Shaping a nanobody against a Carnobacterium helix-turn-helix regulator

The surface that this nanobody covered was a patch of helices and adjoining loops, with hydrophobic side chains lying among glutamates, glutamines and lysines. It belonged to our target, a helix-turn-helix transcriptional regulator from Carnobacterium. All structures and outcomes here were model predictions, and none was checked by experiment.

The target sequence, possibly one domain of the protein, was: MWLQIRKGVGAMNLISKLRKEQGISQKQLGKLLNVGQQCISSWENERTNPTPFQMQQMEELFKVKKEKIFSVIFYGKEREFKSEK

The starting nanobody was: QVQLQESGGGLVQPGGSLRLSCAASGSISSDNNMGWYRQTPGNQRELVATIFSIGAKVYADSLKGRFTISRENAENTVYLQMNSLKPEDTAIYYCKYVYTSEDGDTYAYWGQGTQVTVSS

Here is the predicted structure of the unmutated complex.
Amino acid sequence: MWLQIRKGVGAMNLISKLRKEQGISQKQLGKLLNVGQQCISSWENERTNPTPFQMQQMEELFKVKKEKIFSVIFYGKEREFKSEK
Amino acid sequence: QVQLQESGGGLVQPGGSLRLSCAASGSISSDNNMGWYRQTPGNQRELVATIFSIGAKVYADSLKGRFTISRENAENTVYLQMNSLKPEDTAIYYCKYVYTSEDGDTYAYWGQGTQVTVSS
């Protein structure tokens, strides 16, 4: 088993993907979650982590399990990595 | 498989109102988000409004005061009430249906569009 790279880029959180599929900006998502646009950007780029309450808010908003949105937080960097054949 | 049926477009004078409707049918989920986009020739589609399954609404900043999105939960139908229409609102309006599974797999569907023309 190999890891892709040491940056921990095996799986990023899904905030940006989910947000873009809904067609909304970081600022608009921030308004929905009562945070600033830079806070959303910081979460999407994994500079900071949302609180457990904020993760729950995103689960309810997007209807995706928070453990799936934030798999690195919940499963750590030791989660299973599938190699290219 | 999701089918979207849009209606309510047409020709209106400046200052007038229109109400667009979009009904979703087929293999639909109650956990969907629906919204409206618009497109003018030579430009990309732009968001007009989105309503999430939990009722949260997002509007394009320039349109919030004139347009209102709503939905009928039991019928999977979304509406766009457009008031105080201006010639710059002339566009094809598209309905979008988005379902995201609990595992994060996202499925998006588009309607065929309905023309809104505001003659100056």

At the outset, the binder's second complementarity-determining loop, CDR2, laid F52, I54 and V58 over a patch including target I24, L32, L61 and F62. CDR1 met target Q22 and K63, while CDR3 reached K17, E21, V64 and K65. Each round made replacements in the best binder so far, the parent, and was judged against it.

Following the opening replacements, S to N at position 53 and Y to I at position 59, the complex showed greatly impaired predicted binding. Binder S53 had only grazed target K63, and Y59 had hydrogen-bonded to target Q28 through its backbone. The variant had no reliable pose, and those contacts did little to explain why.

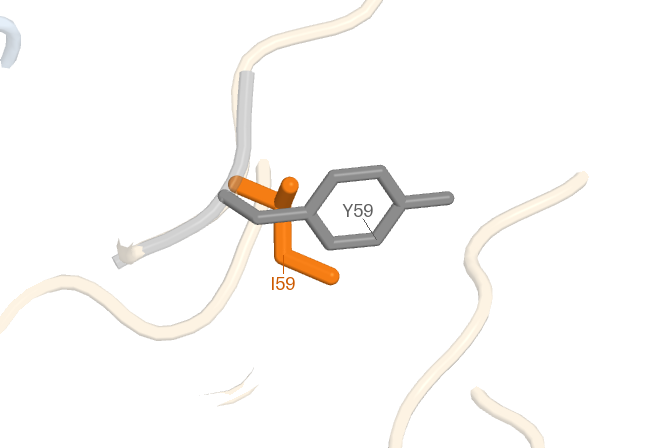
Y to I at position 59 on the parent's pose, with no target residue near enough to draw; close-ups show old side chains gray, new ones orange and target residues blue. These views use one predicted model apiece and draw its polar contacts as dashes; the description keeps to bonds found in a majority of the models.

Per the model, I to T at position 54 with T to R at position 100 probably boosted affinity. The pose shifted, and position 54 let go of target E60 and L61. Where threonine had rested on target V64, R100 lay against K63 and formed a salt bridge with E59, while binder D31 gained one with K63. Charge pairing may have outweighed the lost packing. This became the parent.

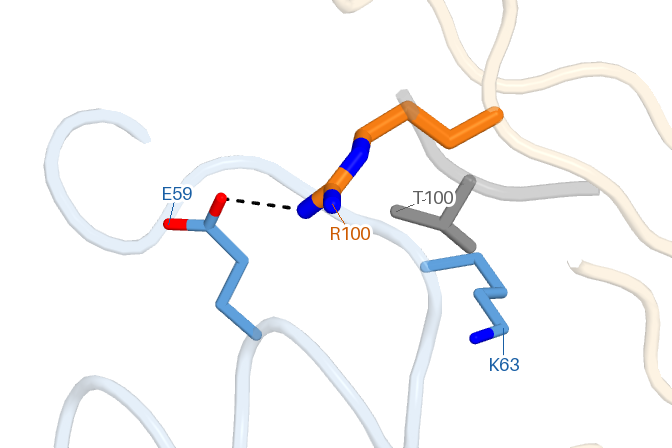
T to R at position 100 in the new pose, with target E59 and K63.

With D to F at position 31 and T to E at position 106, predicted binding weakened sharply. No dependable pose emerged. Phenylalanine could not keep the salt bridge to target K63, and glutamate may have been too long where T106 had touched target V64 and hydrogen-bonded to the K63 backbone.

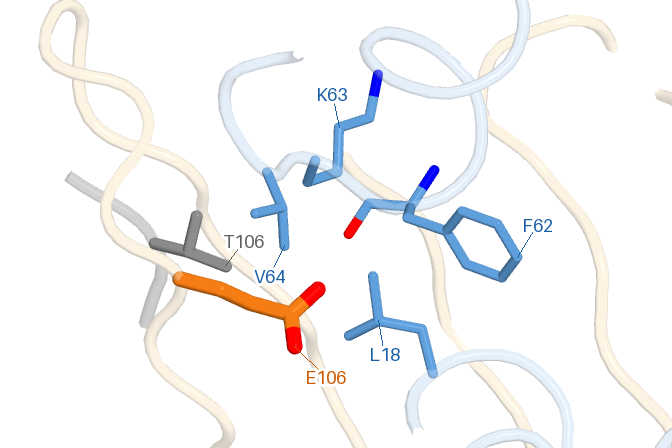
T to E at position 106 on the parent's pose, with target L18, F62, K63 and V64.

For V to G at position 58 and T to D at position 106, the computed verdict was strongly unfavorable. Glycine removed the side chain covering target I24 and Q28, and aspartate put a charge where threonine had fitted against K63 and V64. Either could have left the binder unable to settle.

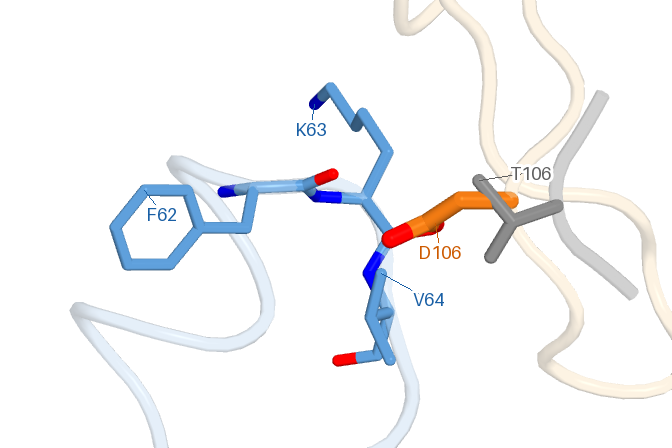
T to D at position 106 on the parent's pose, with target F62, K63 and V64.

Next, K to T at position 57 and R to E at position 100 appeared to impair modelled binding severely. Binder K57 had scarcely reached target L32, so suspicion fell on the charge reversal facing target E59, though there was no trustworthy pose to confirm it.

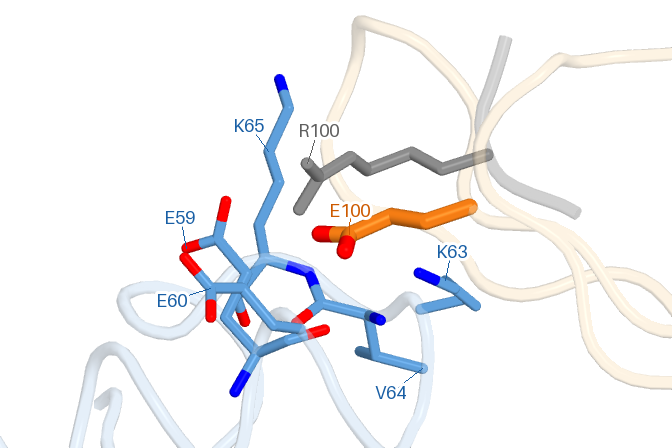
R to E at position 100 on the parent's pose, with target E59, E60, K63, V64 and K65.

After V to L at position 58 and Y to S at position 59, the complex showed much poorer predicted binding. Its pose became uncertain. Leucine may have fitted target I24 and Q28 less well than valine, or losing tyrosine may have disturbed the backbone that bonded to Q28.

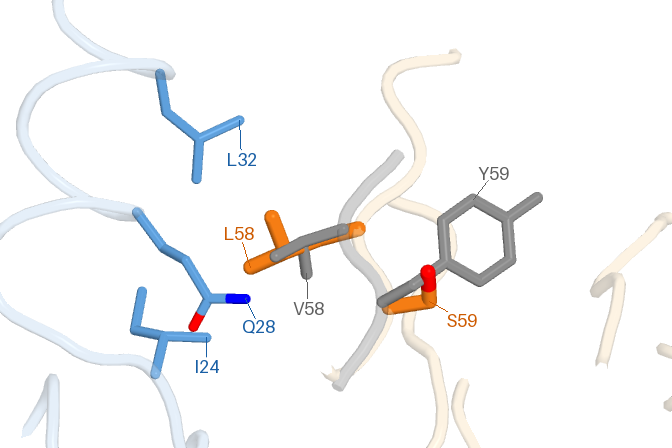
V to L at position 58 and Y to S at position 59, with target I24, Q28 and L32.

According to the model, N to R at position 33 and T to N at position 106 probably lowered affinity a great deal. The old side chains had hydrogen-bonded to the target backbone at L61 and K63, respectively. Such bonds depend on reach and angle, which might explain why the variant found no convincing placement.

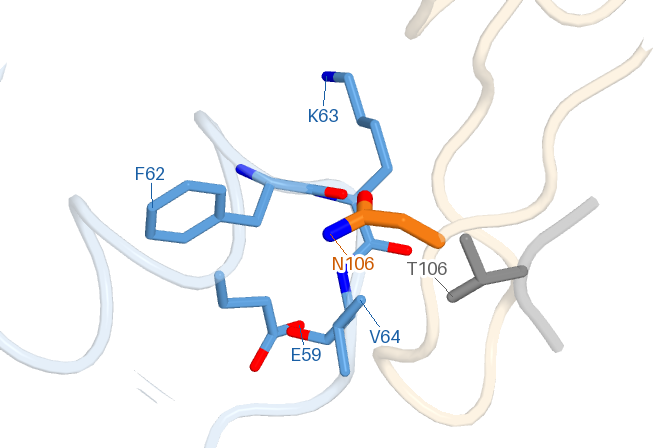
T to N at position 106 on the parent's pose, with target E59, F62, K63 and V64.

With Y to W at position 59, V to T at position 98 and R to D at position 100, expected binding fell steeply. Binder Y59 had bonded to target Q28, and V98 had leaned on target K63. The new contacts were unresolved, but an acid again replaced the partner of target E59, suggesting repulsion.

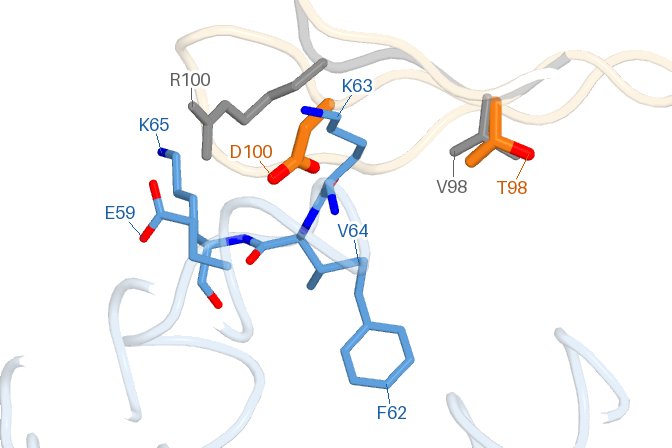
R to D at position 100 and V to T at position 98 on the parent's pose, with target E59 and F62 through K65.

Looking at N to L at position 32 and N to S at position 33, the predicted verdict was strongly favorable. Binder N32 had merely brushed target K63, whereas leucine nestled against Q22, F62 and K63, plausibly burying more nonpolar surface. Position 33 traded its hydrogen bond to the target L61 backbone for one to Q22. As the pose shifted, binder D31 lost its salt bridge, framework D61 gained one with target K27, and R100 now paired with target E21. Both replacements were carried forward.

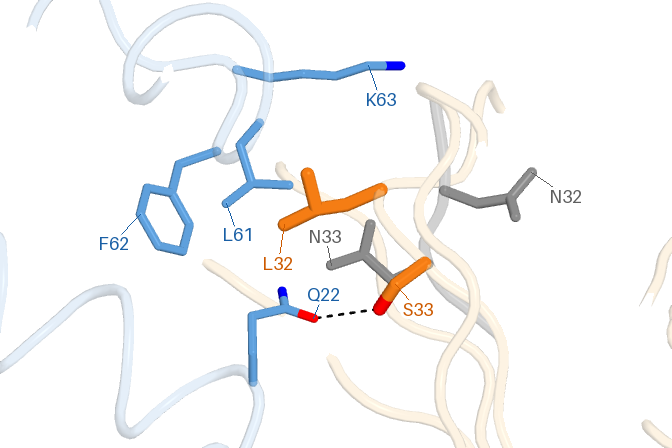
N to L at position 32 and N to S at position 33 in the new pose, with target Q22, L61, F62 and K63.

L to N at position 32, together with R to A at position 100, appeared to impair computed binding. Asparagine hydrogen-bonded to target Q22 and the F62 backbone but packed only against F62. Alanine gave up arginine's bridge to target E21 and its bond to the F62 backbone. The new polar contacts seemingly could not compensate.

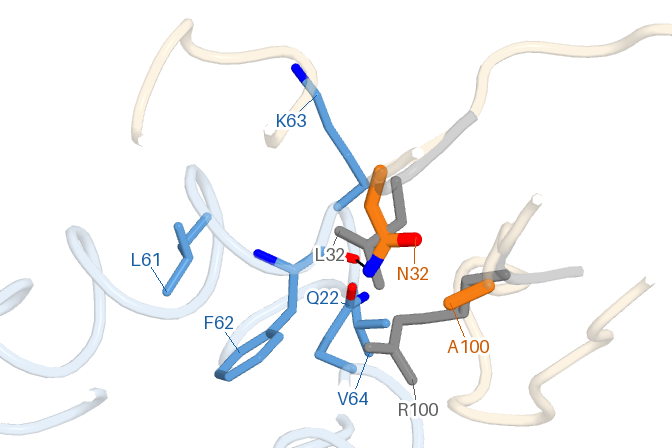
L to N at position 32 and R to A at position 100 in the new pose, with target Q22 and L61 through V64.

Following D to S at position 31, L to V at position 32 and A to L at position 56, predicted binding was essentially unchanged. Position 31 lost its backbone bond to target K63, valine still covered F62 and K63, and position 56 stayed marginal. A smaller hydrophobic residue at 32 thus seemed tolerable, but the parent stayed.

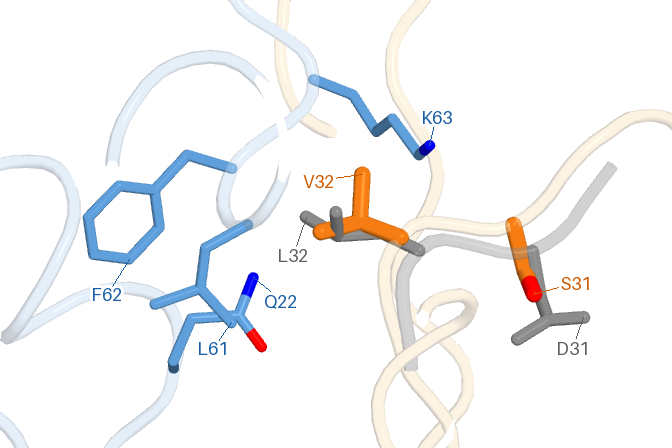
L to V at position 32 and D to S at position 31, with target Q22, L61, F62 and K63.

Per the model, S to I at position 53 and V to Q at position 58 probably cut affinity heavily. Isoleucine could not supply serine's hydrogen bond to target K63, and polar glutamine presumably suited target I24 and L32 poorly. No credible pose remained.

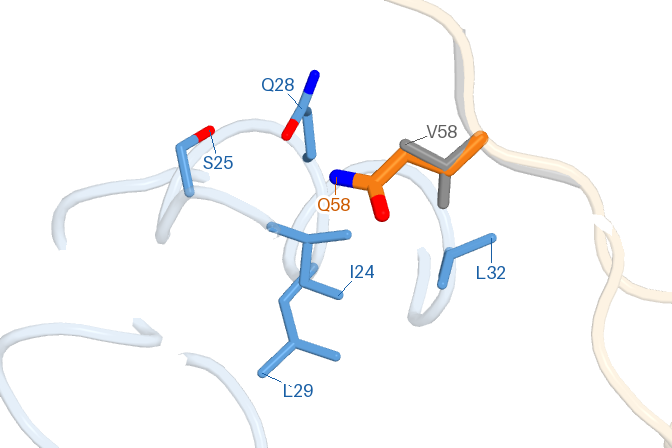
V to Q at position 58 on the parent's pose, with target I24, S25, Q28, L29 and L32.

With V to L at position 58 and T to H at position 106, modelled binding weakened greatly. Yet leucine kept valine's partners and added target K31, while histidine reached beyond target E21 to L18 and F62. Meanwhile binder R100 lost its hold on E21, F62 and V64. Perhaps histidine displaced contacts worth more than its own.

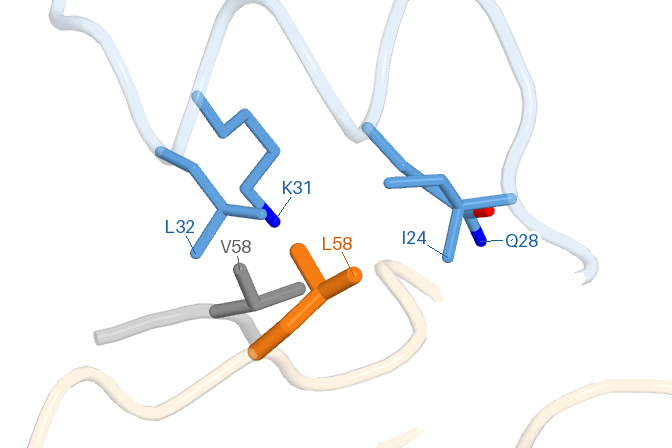
V to L at position 58, with target I24, Q28, K31 and L32.

For L to P at position 32, S to Q at position 33 and Y to P at position 59, the model's verdict was very unfavorable. The old residues had engaged target Q22, F62, K63 and Q28, but the variant could not be placed reliably. Proline restricts the backbone and lacks an amide hydrogen, so it may have distorted either loop.

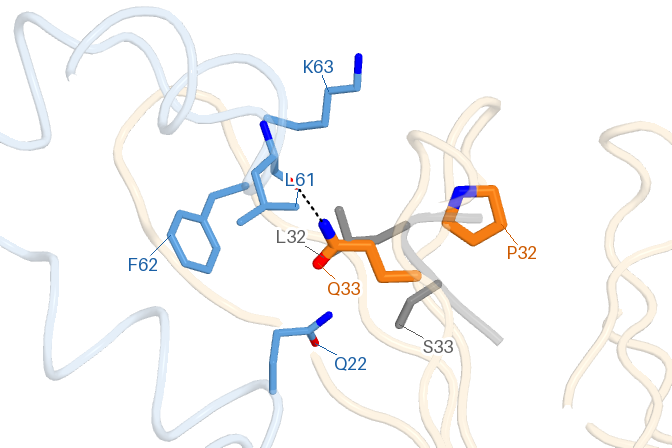
S to Q at position 33 and L to P at position 32, with target Q22, L61, F62 and K63.

S to D at position 53 and T to H at position 54 appeared to reduce predicted binding. Aspartate turned a hydrogen bond with target K63 into a salt bridge, and histidine rested on target L61, which threonine had hardly touched. These apparent gains left the decline unexplained.

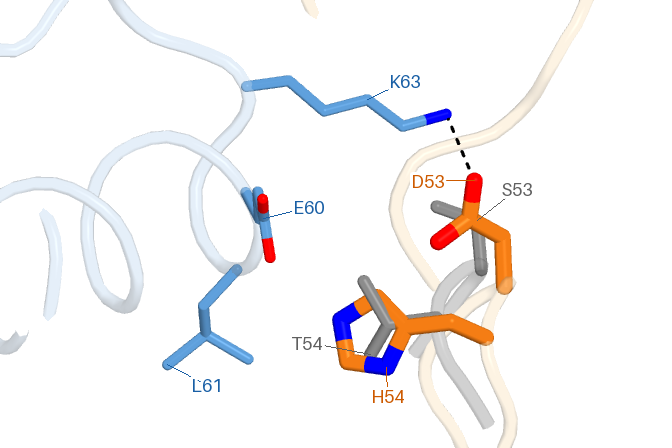
T to H at position 54 and S to D at position 53, with target E60, L61 and K63.

Following K to I at position 57 and R to T at position 100, the complex showed weaker computed binding. Position 57 remained peripheral. Threonine still touched target V64 but lost the bonds to E21 and F62, and the shifted pose loosened the grip on K63. This again suggested that arginine's reach and charge mattered.

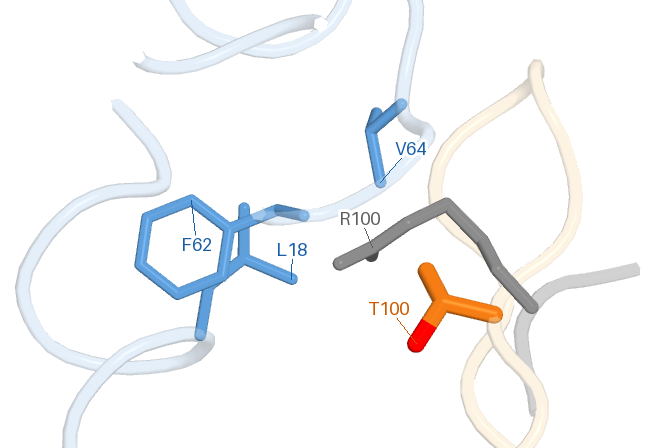
R to T at position 100 in the new pose, with target L18, F62 and V64.

By the model's estimate, S to D at position 30, V to S at position 98 and T to A at position 106 probably raised affinity. Serine hydrogen-bonded to target Q22, which valine had only skimmed, and a hydroxyl plausibly suited that amide better. Alanine kept the packing against target E21 without the hydrogen bond, and position 30 stayed at the fringe. Binder D105 gained a salt bridge to target K17, though near the like-charged E21. The trio entered the parent together.

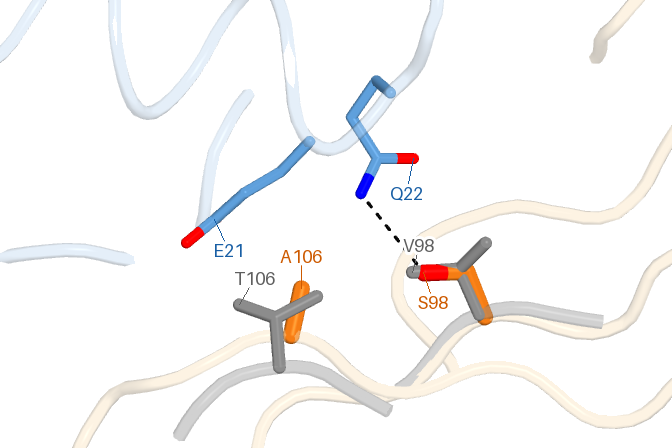
T to A at position 106 and V to S at position 98, with target E21 and Q22.

With S to W at position 53 and A to K at position 106, predicted binding weakened. Tryptophan engaged target E60 and K63 where serine had made little contact, and lysine added a bond to the target E21 backbone. However, binder S98 and D105 lost their links to Q22 and K17, possibly the price of the added bulk.

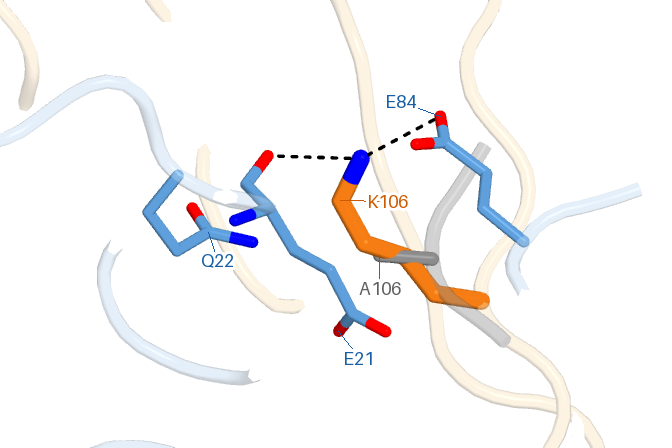
A to K at position 106, with target E21, Q22 and E84.

Looking at D to S at position 30 and L to P at position 32, the computed verdict was heavily unfavorable. Position 30 had little contact to lose, but proline abandoned leucine's packing against target Q22, F62 and K63. Binder S33 and S98 also released Q22, suggesting that the disturbance spread between loops.

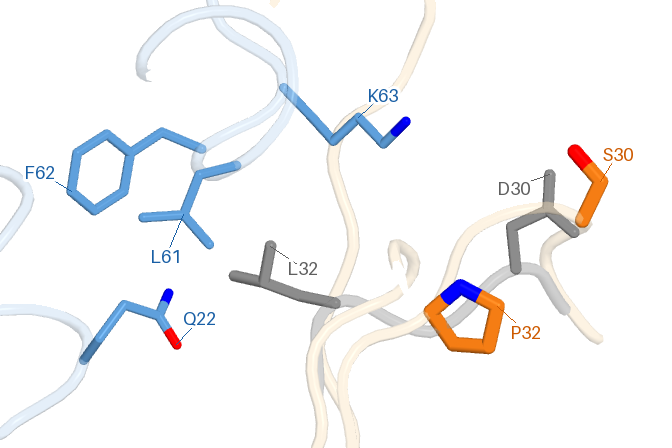
L to P at position 32 and D to S at position 30, with target Q22, L61, F62 and K63.

The best design overall therefore carried D30, L32, S33, T54, S98, R100 and A106. It had a confidently modelled interface and was predicted to bind far better than the start.

Its sequence was: QVQLQESGGGLVQPGGSLRLSCAASGSISDDLSMGWYRQTPGNQRELVATIFSTGAKVYADSLKGRFTISRENAENTVYLQMNSLKPEDTAIYYCKYSYRSEDGDAYAYWGQGTQVTVSS

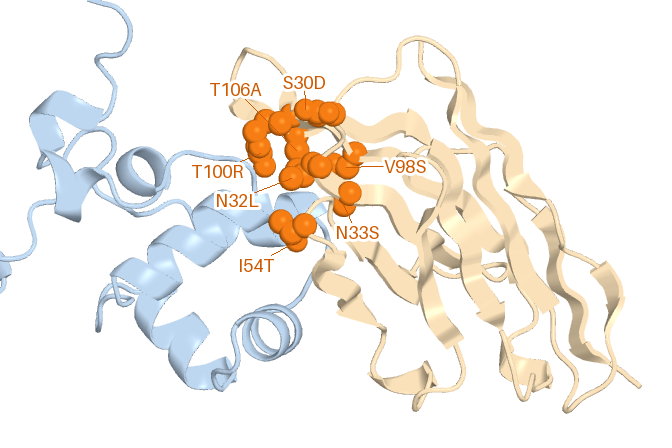
The whole final complex, with the target pale blue, the binder pale orange and side chains that differ from the start as orange spheres.

So what did this target want? Replacements always came in groups, so the lessons for single positions remained inferences. The predictions favored leucine or perhaps valine at binder position 32 against target F62 and K63, serines at 33 and 98 bonding to target Q22, and arginine at 100 reaching a target glutamate. They favored a small residue at 106 beside target E21, and valine at 58 over target I24 and L32. Binder F52 added aromatic packing, the Y59 backbone held target Q28, and binder D61 and D105 paired with target lysines.

The predictions disfavored designs with proline at binder position 32, long side chains at 33, acidic or short ones at 100, larger or charged ones at 106, and any of the tried replacements at 53, 58 or 59. Preserving a close fit around target E21, Q22, F62 and K63 seemed to matter more than simply adding contacts.